# Shaping a nanobody against an ArsR family regulator

A lone phenylalanine is the only aromatic residue at this largely helical site, which otherwise mixes aliphatic, polar and charged side chains. The target is an ArsR family transcriptional regulator from the Terrabacteria group.

Target sequence: MKKDTLSLIFTALADPTRRKILTRLAQSEATVKEVSEPFEISAPAISQHIKVLERAGLVERTSKGQWRTLTIRTEPLNEASAWVEKHRSEWNQRFDTLEEHLNTMTKKEEQ

Starting nanobody: QLQLVESGGGLVQPGGSLRLSCAASGFTSNFPLMAWVRQPHGKGLEYIATINLESGNTWYSDSVKGRFTISRDNAKNTLYLQMNSLKPEDTAMYYCAKTLLPFIPDFVEAYKGQGTQVTVSS

Folding the sequences together gives this model.
């Protein structure tokens, strides 16, 4: 798992709570307490979710004065988005009819 | 804090064109992706188009590819959707959204505007 960044990202995104944490941090940075307020789960469970997000490179801790804040890192999400869009396009191309595919080739444009 | 305001909808005949606008304000962090989604009356959200604001890469659903164009004006912090060759099937409420990853409803639902209605009818 740690050897494949893309797998870490998708594993982190599989959990609805982690997706809500990311959504909150996309608005602004926050302390762990601020991120935790809307959830009815234990503090250890929230802390574990944050660790999963950090391991995936999606969340970073920083110090501001005496407080730790969480900041979203969106660069890994660009890779995941590009992967999804690439494979959707290739999937759609495989179901084109032969006739349509041949017409596309005569235009010098590739799928 | 975050505001997305869609405009430009209206009533148009089949074959017509409309240009939707989305003004974004109130952000303190950068979202790399913006999207247009639509909701036909009584149905779920349909993903129409996305644009990566950093790379300029775009994606279109098969239902609108070749007819709709997503674009942006970075100076005005405004997203556009040019809609040509409109069909009755394009009738829907159209929403602008900022999103962390396309095709994940949780991310789209959290940051979408109030919508602008597009009605394509004779």
């Amino acid at each position: 798992m740690k050897k494949d960044t893309l797998s870490l990202i998708f594993t982190a995104l599989a959990d609805p709570t982690r997706r809500k944490i990311l959504t909150r941090l996309a608005q602004s940075e926050a302390t762990v307490k601020e991120v935790s307020e809307p959830f009815e789960i234990s503090a250890p469970a929230i802390s574990q979710h944050i660790k999963v997000l950090e391991r995936a490179g999606l969340v970073e801790r920083t110090s501001k004065g005496q407080w730790r804040t969480l900041t979203i890192r969106t660069e890994p999400l660009n890779e995941a988005s590009a992967w999804v869009e690439k494979h959707r396009s290739e999937w759609n191309q495989r179901f084109d009819t032969l006739e349509e595919h041949l017409n596309t080739m005569t235009k010098k444009e590739e799928q | 804090q975050l505001q997305l305001v869609e405009s430009g909808g209206g009533l148009v005949q089949p074959g017509g064109s409309l240009r939707l606008s989305c003004a974004a304000s109130g952000f303190t962090s950068n979202f790399p992706l913006m999207a247009w989604v639509r909701q036909p009356h009584g149905k779920g959200l349909e993903y129409i188009a996305t644009i990566n604001l950093e790379s300029g890469n775009t994606w279109y659903s098969d239902s609108v590819k070749g007819r709709f164009t997503i674009s942006r004006d970075n100076a005005k912090n405004t997203l556009y959707l040019q809609m040509n060759s409109l069909k009755p099937e394009d009738t829907a409420m159209y929403y602008c959204a900022k999103t962390l990853l396309p095709f994940i409803p949780d991310f789209v639902e959290a940051y979408k505007g109030q919508g602008t209605q597009v009605t394509v009818s004779s």

The structures and binding effects described here, however believable, are computed and have not been measured. Numbering is sequential along each chain and follows no antibody scheme. Each variant is made from, and compared with, the best design so far.

## 1. L101H/I104F

Q: What does L101H/I104F, which puts two rings into the binder's CDR3 loop, do?

A: Predicted affinity falls. Neither this variant nor the starting design docks convincingly, so no contacts explain the difference, and the starting design stays.

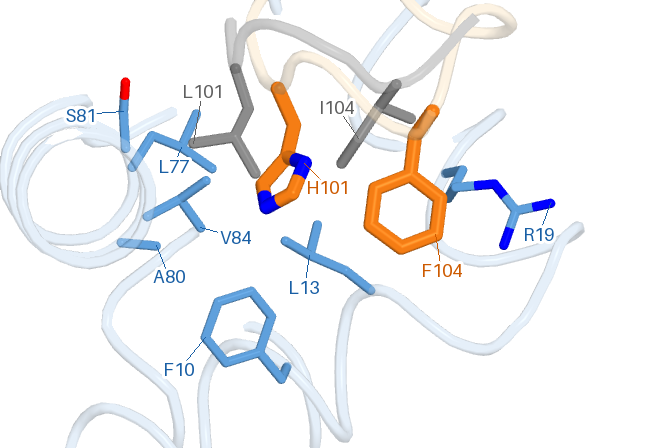
L101H/I104F near target Phe10, Leu13 and Val84, with old side chains gray, new ones orange and target residues blue. Throughout, dashed lines are the polar contacts of just the one model drawn; the text follows the consensus of the predictions, so the two can differ.

## 2. T28D/F103R

Q: How does T28D/F103R fare, with a negative charge in CDR1 and a positive one in CDR3?

A: It underperforms in silico and is dropped. There is still no reliable pose from which to read a cause.

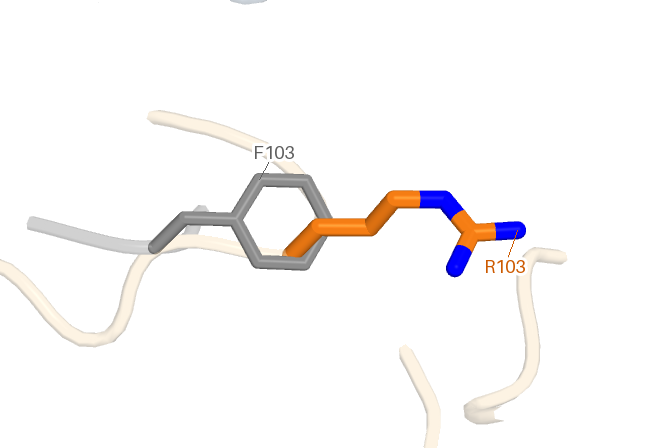
F103R, with the old binder laid onto the new pose and no target residue near enough to draw.

## 3. P32N/N52Y

Q: What follows from P32N/N52Y, which removes a CDR1 proline and adds a CDR2 aromatic?

A: Predicted affinity rises, making this the best design so far. A credible pose emerges, with binder Asn32 resting on target Thr74 and hydrogen bonding to Asn78, while binder Tyr52 lies against target Ser81. Either mutation, or both, could be responsible.

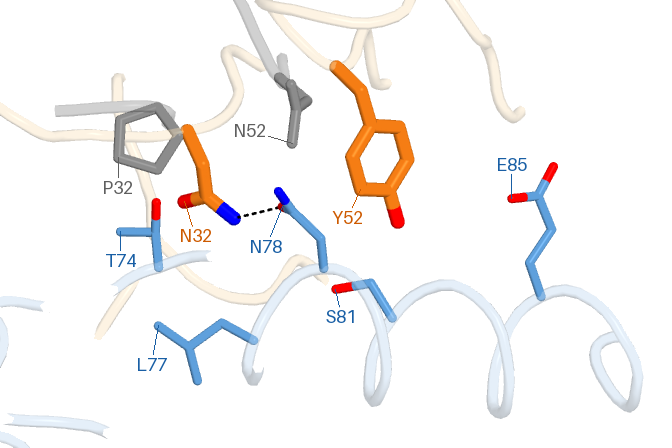
P32N/N52Y beside target Thr74, Asn78, Ser81 and Glu85.

## 4. L101K/F107Y/E109D

Q: How does the design respond to L101K/F107Y/E109D in CDR3?

A: Predicted affinity falls sharply, and the pose becomes uncertain. Binder Leu101 had touched target Ser81, and binder Phe107 had covered target Leu13, Arg19 and Leu22, while binder Glu109 had no lasting partner. A charge or hydroxyl may be costly to bury here, though the mutations cannot be separated.

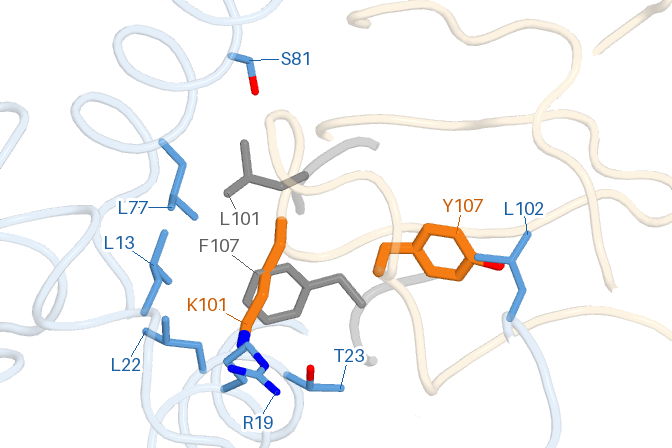
L101K and F107Y laid onto the earlier pose, near target Leu13, Arg19, Leu22 and Ser81.

## 5. L100I

Q: What happens with L100I, which exchanges a CDR3 leucine for its isomer?

A: It is predicted to impair binding. Binder Leu100 nestles among target Leu22, Ala26, Ile72 and Leu77, whereas the variant cannot be placed reliably. Isoleucine is similarly hydrophobic but branches nearer the backbone, which suggests that shape matters in this pocket.

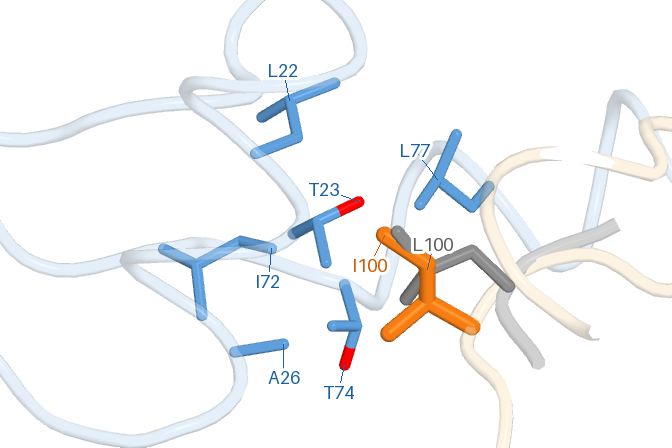
L100I among target Leu22, Ala26, Ile72 and Leu77.

## 6. N32I

Q: Does N32I, a hydrophobic replacement in CDR1, help or hurt?

A: The variant underperforms in silico, so binder Asn32 stays. Its contacts with target Thr74 and Asn78 give way to an unresolved pose. Isoleucine may fit poorly in this version of the loop, but that does not establish a need for a polar residue.

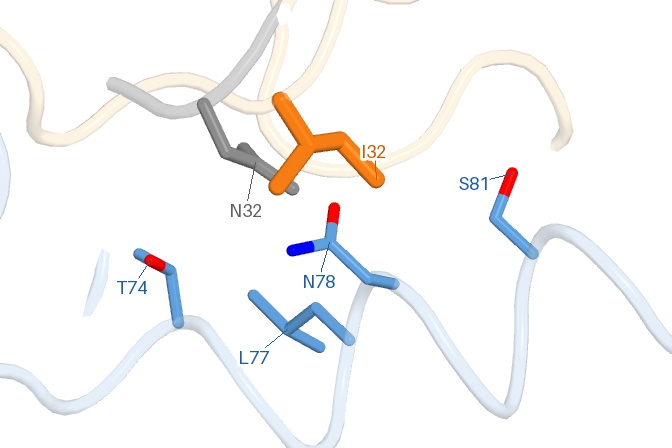
N32I near target Thr74, Leu77, Asn78 and Ser81.

## 7. E54D/L101F

Q: What comes of E54D/L101F, a shorter acid in CDR2 and an aromatic ring in CDR3?

A: The pair is predicted to improve binding and is carried forward. Where binder Leu101 met only target Ser81, Phe101 also reaches target Phe10, Leu13, Leu77, Ala80, Val84 and Leu98. Binder position 54 has no stable contact before or after, so burial of the ring is the likelier cause, though it is not tested alone. Elsewhere, binder Ile104 gains target Leu98, and binder Asp106 comes near the like-charged target Glu99.

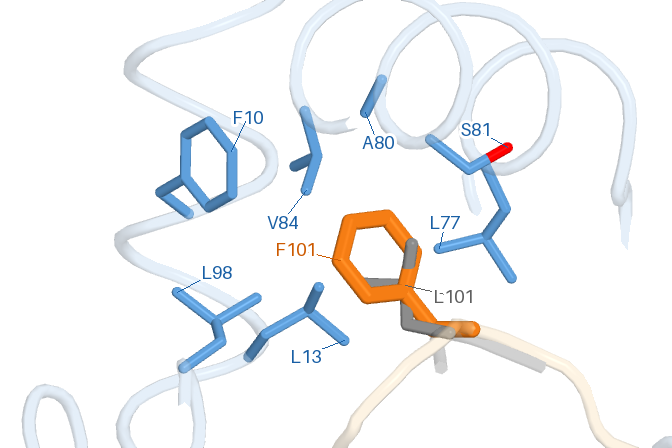
L101F among target Phe10, Leu13, Leu77, Ala80, Ser81, Val84 and Leu98.

## 8. F27Q/N30V/L100Y

Q: Where does F27Q/N30V/L100Y, spanning CDR1 and CDR3, take the design?

A: Predicted affinity falls steeply, and no clear pose remains. Binder Phe27 had no persistent contact, while Asn30 and Leu100 both touched target Ile72. Tyrosine may be too large and polar for the leucine's pocket, although the CDR1 mutations could also contribute.

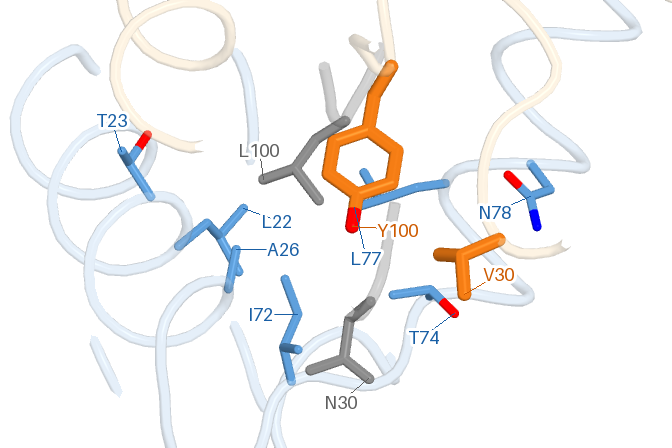
L100Y and N30V near target Leu22, Ala26, Ile72 and Leu77.

## 9. F101L/F103I

Q: What if F101L/F103I turns two CDR3 rings into aliphatic side chains?

A: This is predicted to impair binding, and the placement becomes unreliable. Binder Phe101 had filled the hydrophobic patch around target Phe10, and binder Phe103 had leaned on target Val84. Smaller side chains probably cover that surface less well.

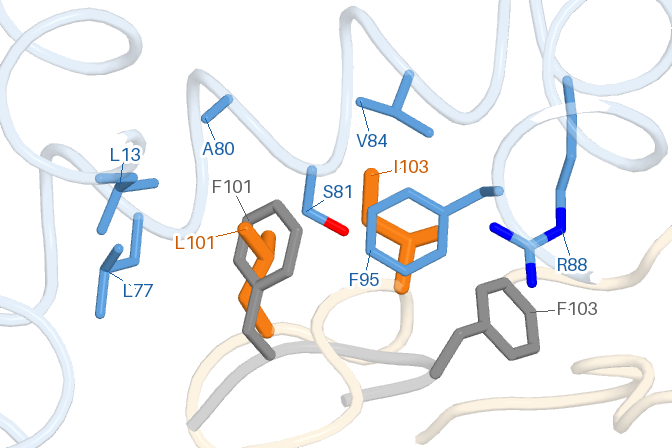
F101L/F103I near target Leu13, Ala80, Val84 and Arg88.

## 10. Y52W/L100G

Q: How does Y52W/L100G do, enlarging a CDR2 ring and removing a CDR3 side chain?

A: It underperforms badly in silico, with no dependable pose. Binder Tyr52 had touched target Ser81 and Glu85, hydrogen bonding to the latter. Tryptophan lacks that hydroxyl, and glycine has nothing to put in the pocket by target Leu22. Either loss might matter.

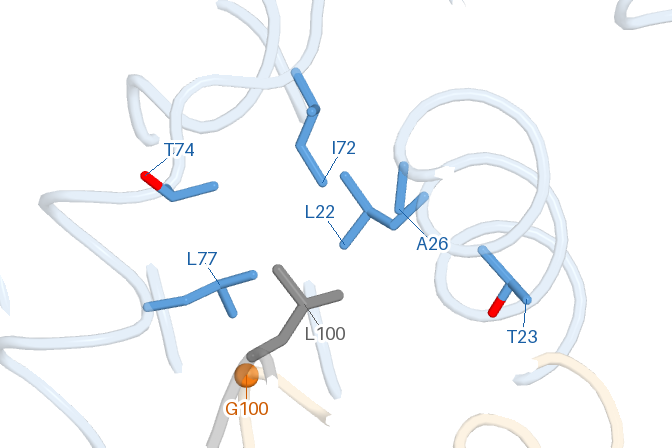
L100G beside target Leu22, Ala26, Ile72 and Leu77.

## 11. L100T

Q: What is the effect of L100T, a small polar residue at the same CDR3 position?

A: Predicted affinity falls a long way. Leucine's contacts with target Leu22, Ala26, Ile72 and Leu77 give way to an uncertain pose. Threonine branches like isoleucine but is shorter and carries a hydroxyl, so it plausibly misfits this nonpolar pocket in both shape and chemistry.

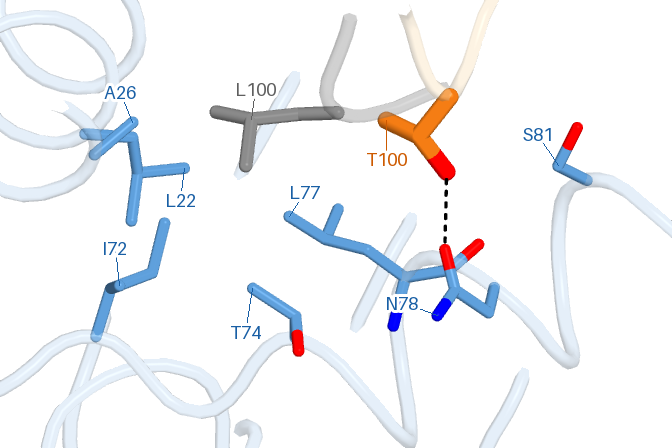
L100T among target Leu22, Ala26, Ile72 and Leu77.

## 12. F101E/P102Q

Q: What results when F101E/P102Q puts an acid and an amide into CDR3?

A: The pair is predicted to impair binding severely, and docking is inconclusive. Binder Pro102 had rested on target Ser81, next to the buried ring of binder Phe101. A carboxylate probably suits that hydrophobic patch poorly, and losing proline may also loosen the loop.

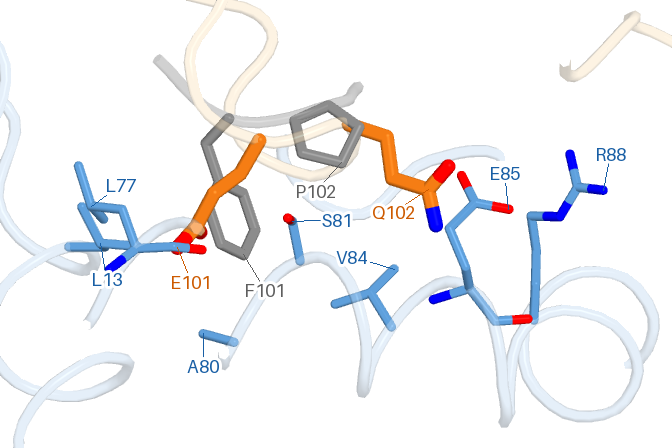
F101E/P102Q laid onto the earlier pose, near target Leu13, Ala80, Ser81 and Val84.

## 13. P105N

Q: How does P105N, replacing another CDR3 proline, turn out?

A: It outperforms the best design so far in silico and takes its place. Binder Pro105 had touched target Glu99, whereas Asn105 has no regular partner. Binder Leu2 and Asn30 gain target Gln27 and Thr74, respectively, while binder Asn32 and Leu100 lose their packing against target Asn78 and Leu77. These exchanges do not clearly explain the gain, which may come from a freer backbone.

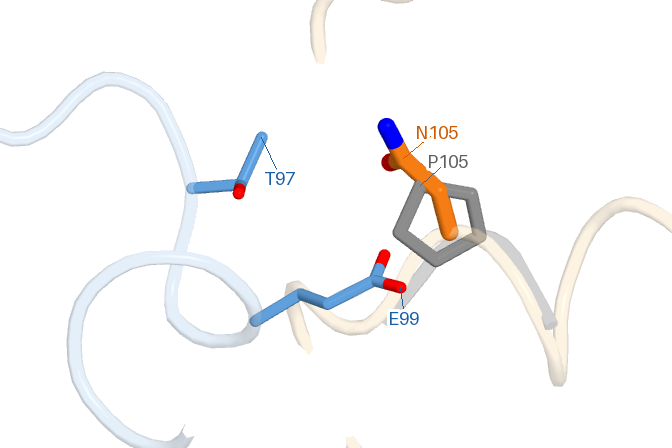
P105N near target Thr97 and Glu99.

## 14. F101I

Q: What does F101I, from ring to branched chain, do by itself?

A: Predicted affinity falls heavily. Binder Ile101 keeps target Leu13 and Ala80 but no longer reaches Phe10, Leu77, Ser81 or Val84. Among other shifts, binder Phe107 loses target Leu13, and binder Leu100 regains target Leu77. Hydrophobicity alone seems insufficient at position 101, where the ring's breadth probably counts.

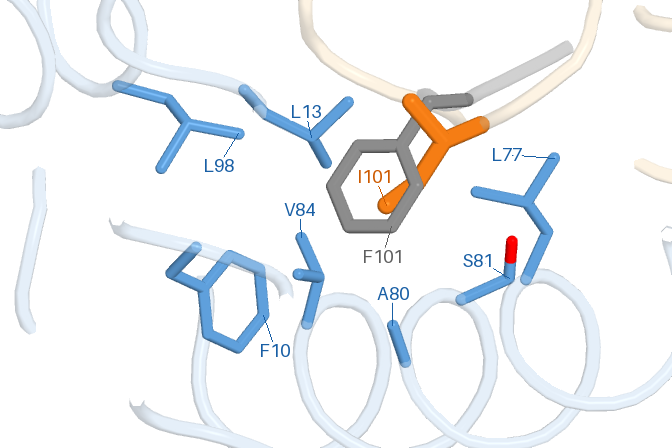
F101I among target Phe10, Leu13, Leu77, Ala80 and Val84.

## 15. N32V/M34E

Q: What about N32V/M34E, with a valine in CDR1 and an acid just beyond it?

A: It underperforms by a wide margin in silico. Binder Asn32 had only grazed target Asn78, while Val32 sits against target Leu77 and Asn78. Binder position 34 has no sustained contact either way. Binder Phe101 loses target Val84, but other contacts are gained, so the cause of so large a drop is unclear.

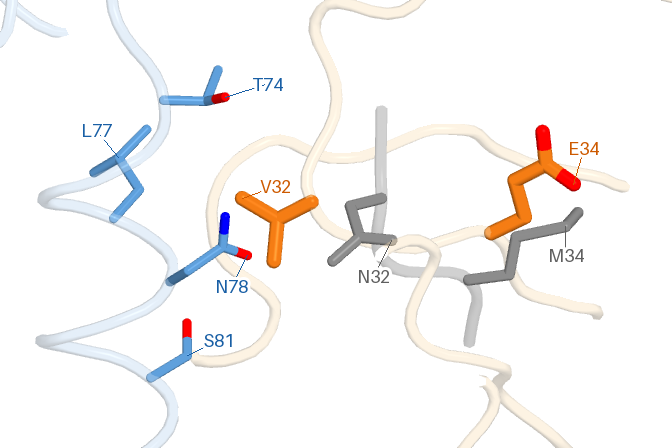
N32V/M34E near target Thr74, Leu77, Asn78 and Ser81.

## 16. F31Y/N32T

Q: How does F31Y/N32T, which brings two hydroxyls into CDR1, compare?

A: Predicted affinity falls. Binder Tyr31 touches target Ala26 as Phe31 did, and binder Thr32 forms a hydrogen bond to target Asn78. However, binder Leu2 and Asn30 lose target Gln27 and Thr74, which may outweigh the new bond.

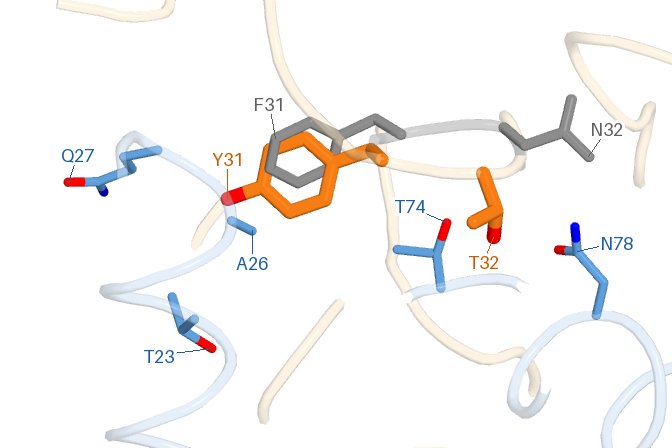
F31Y/N32T beside target Ala26, Gln27, Thr74 and Asn78.

## 17. F101L/P102L/D106A

Q: What happens when F101L/P102L/D106A removes a ring, a proline and a charge from CDR3?

A: The combination is predicted to impair binding greatly and leaves no trustworthy pose. Binder Asp106 had formed a salt bridge with target Arg19, which alanine cannot make. The binder also gives up the Phe101 ring and the proline that lay on target Ser81, so the blame cannot be apportioned.

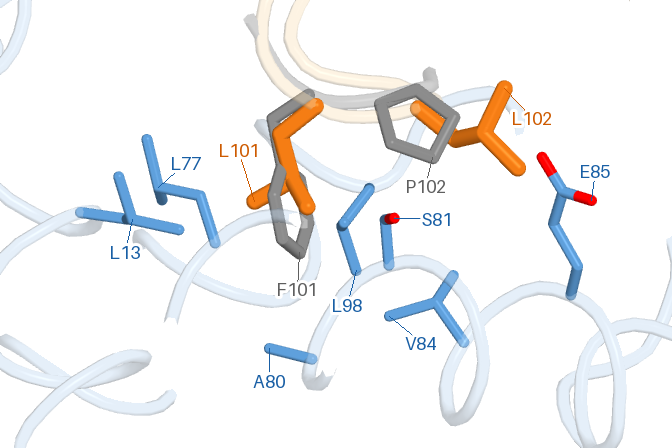
F101L and P102L laid onto the earlier pose, near target Leu13, Ala80, Ser81 and Val84.

## 18. N32V/L33G/M34E

Q: How does N32V/L33G/M34E, three consecutive mutations at the end of CDR1, fare?

A: Predicted affinity rises markedly, and all three are kept. Binder Val32 again replaces a glancing contact with packing against target Leu77 and Asn78, and binder Leu100 regains target Leu77, though a few other contacts go. Binder positions 33 and 34 have no steady partner before or after.

Only L33G separates this from variant 15, so glycine makes the difference in this background. Direct contacts do not explain why, but it may let the loop settle with less strain.

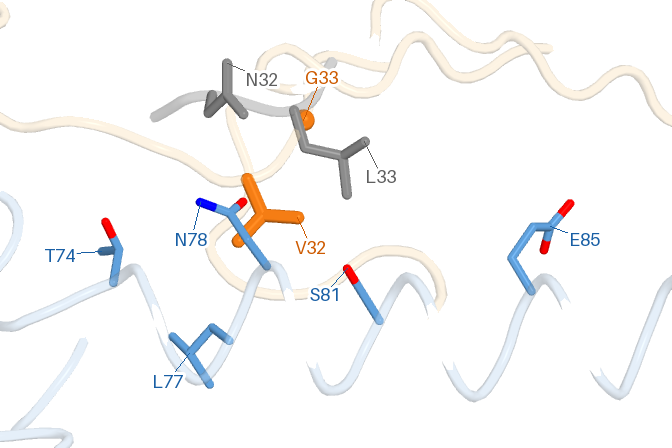
N32V and L33G near target Thr74, Leu77, Asn78, Ser81 and Glu85.

## What this target wants

Variant 18 is the best overall, with a confidently modelled interface and predicted binding far better than at the start. It carries P32V/L33G/M34E/N52Y/E54D/L101F/P105N.

Final nanobody: QLQLVESGGGLVQPGGSLRLSCAASGFTSNFVGEAWVRQPHGKGLEYIATIYLDSGNTWYSDSVKGRFTISRDNAKNTLYLQMNSLKPEDTAMYYCAKTLFPFINDFVEAYKGQGTQVTVSS

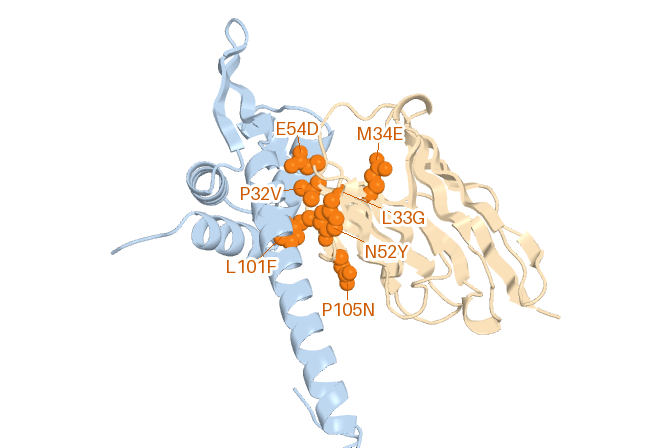
The final complex, with the target pale blue, the binder pale orange and side chains that differ from the start as orange spheres.

The predictions favor a hydrophobic CDR3 core of particular shape. Binder position 100 prefers leucine, which fits among target Leu22, Ala26, Ile72 and Leu77. Position 101 prefers phenylalanine, which finally lies against target Phe10, Leu13, Ala80 and Ser81. Binder Phe107 covers target Leu13, Arg19 and Leu22, and binder Asp106 pairs with that arginine, though neither is tested alone.

Around this core, binder Phe31 meets target Ala26, binder Trp59 meets target Arg88, and binder Tyr111 hydrogen bonds to the backbone of target Thr23. Binder Val32, against target Leu77 and Asn78, is favored along with binder Glu34 only when glycine lies between them, so loop residues without contacts deserve attention too.

The predictions argue against beta-branched side chains at binder positions 100 and 101. Less directly, they also discourage emptying or overfilling the leucine's pocket, placing charge at 101 and giving up the acid at 106.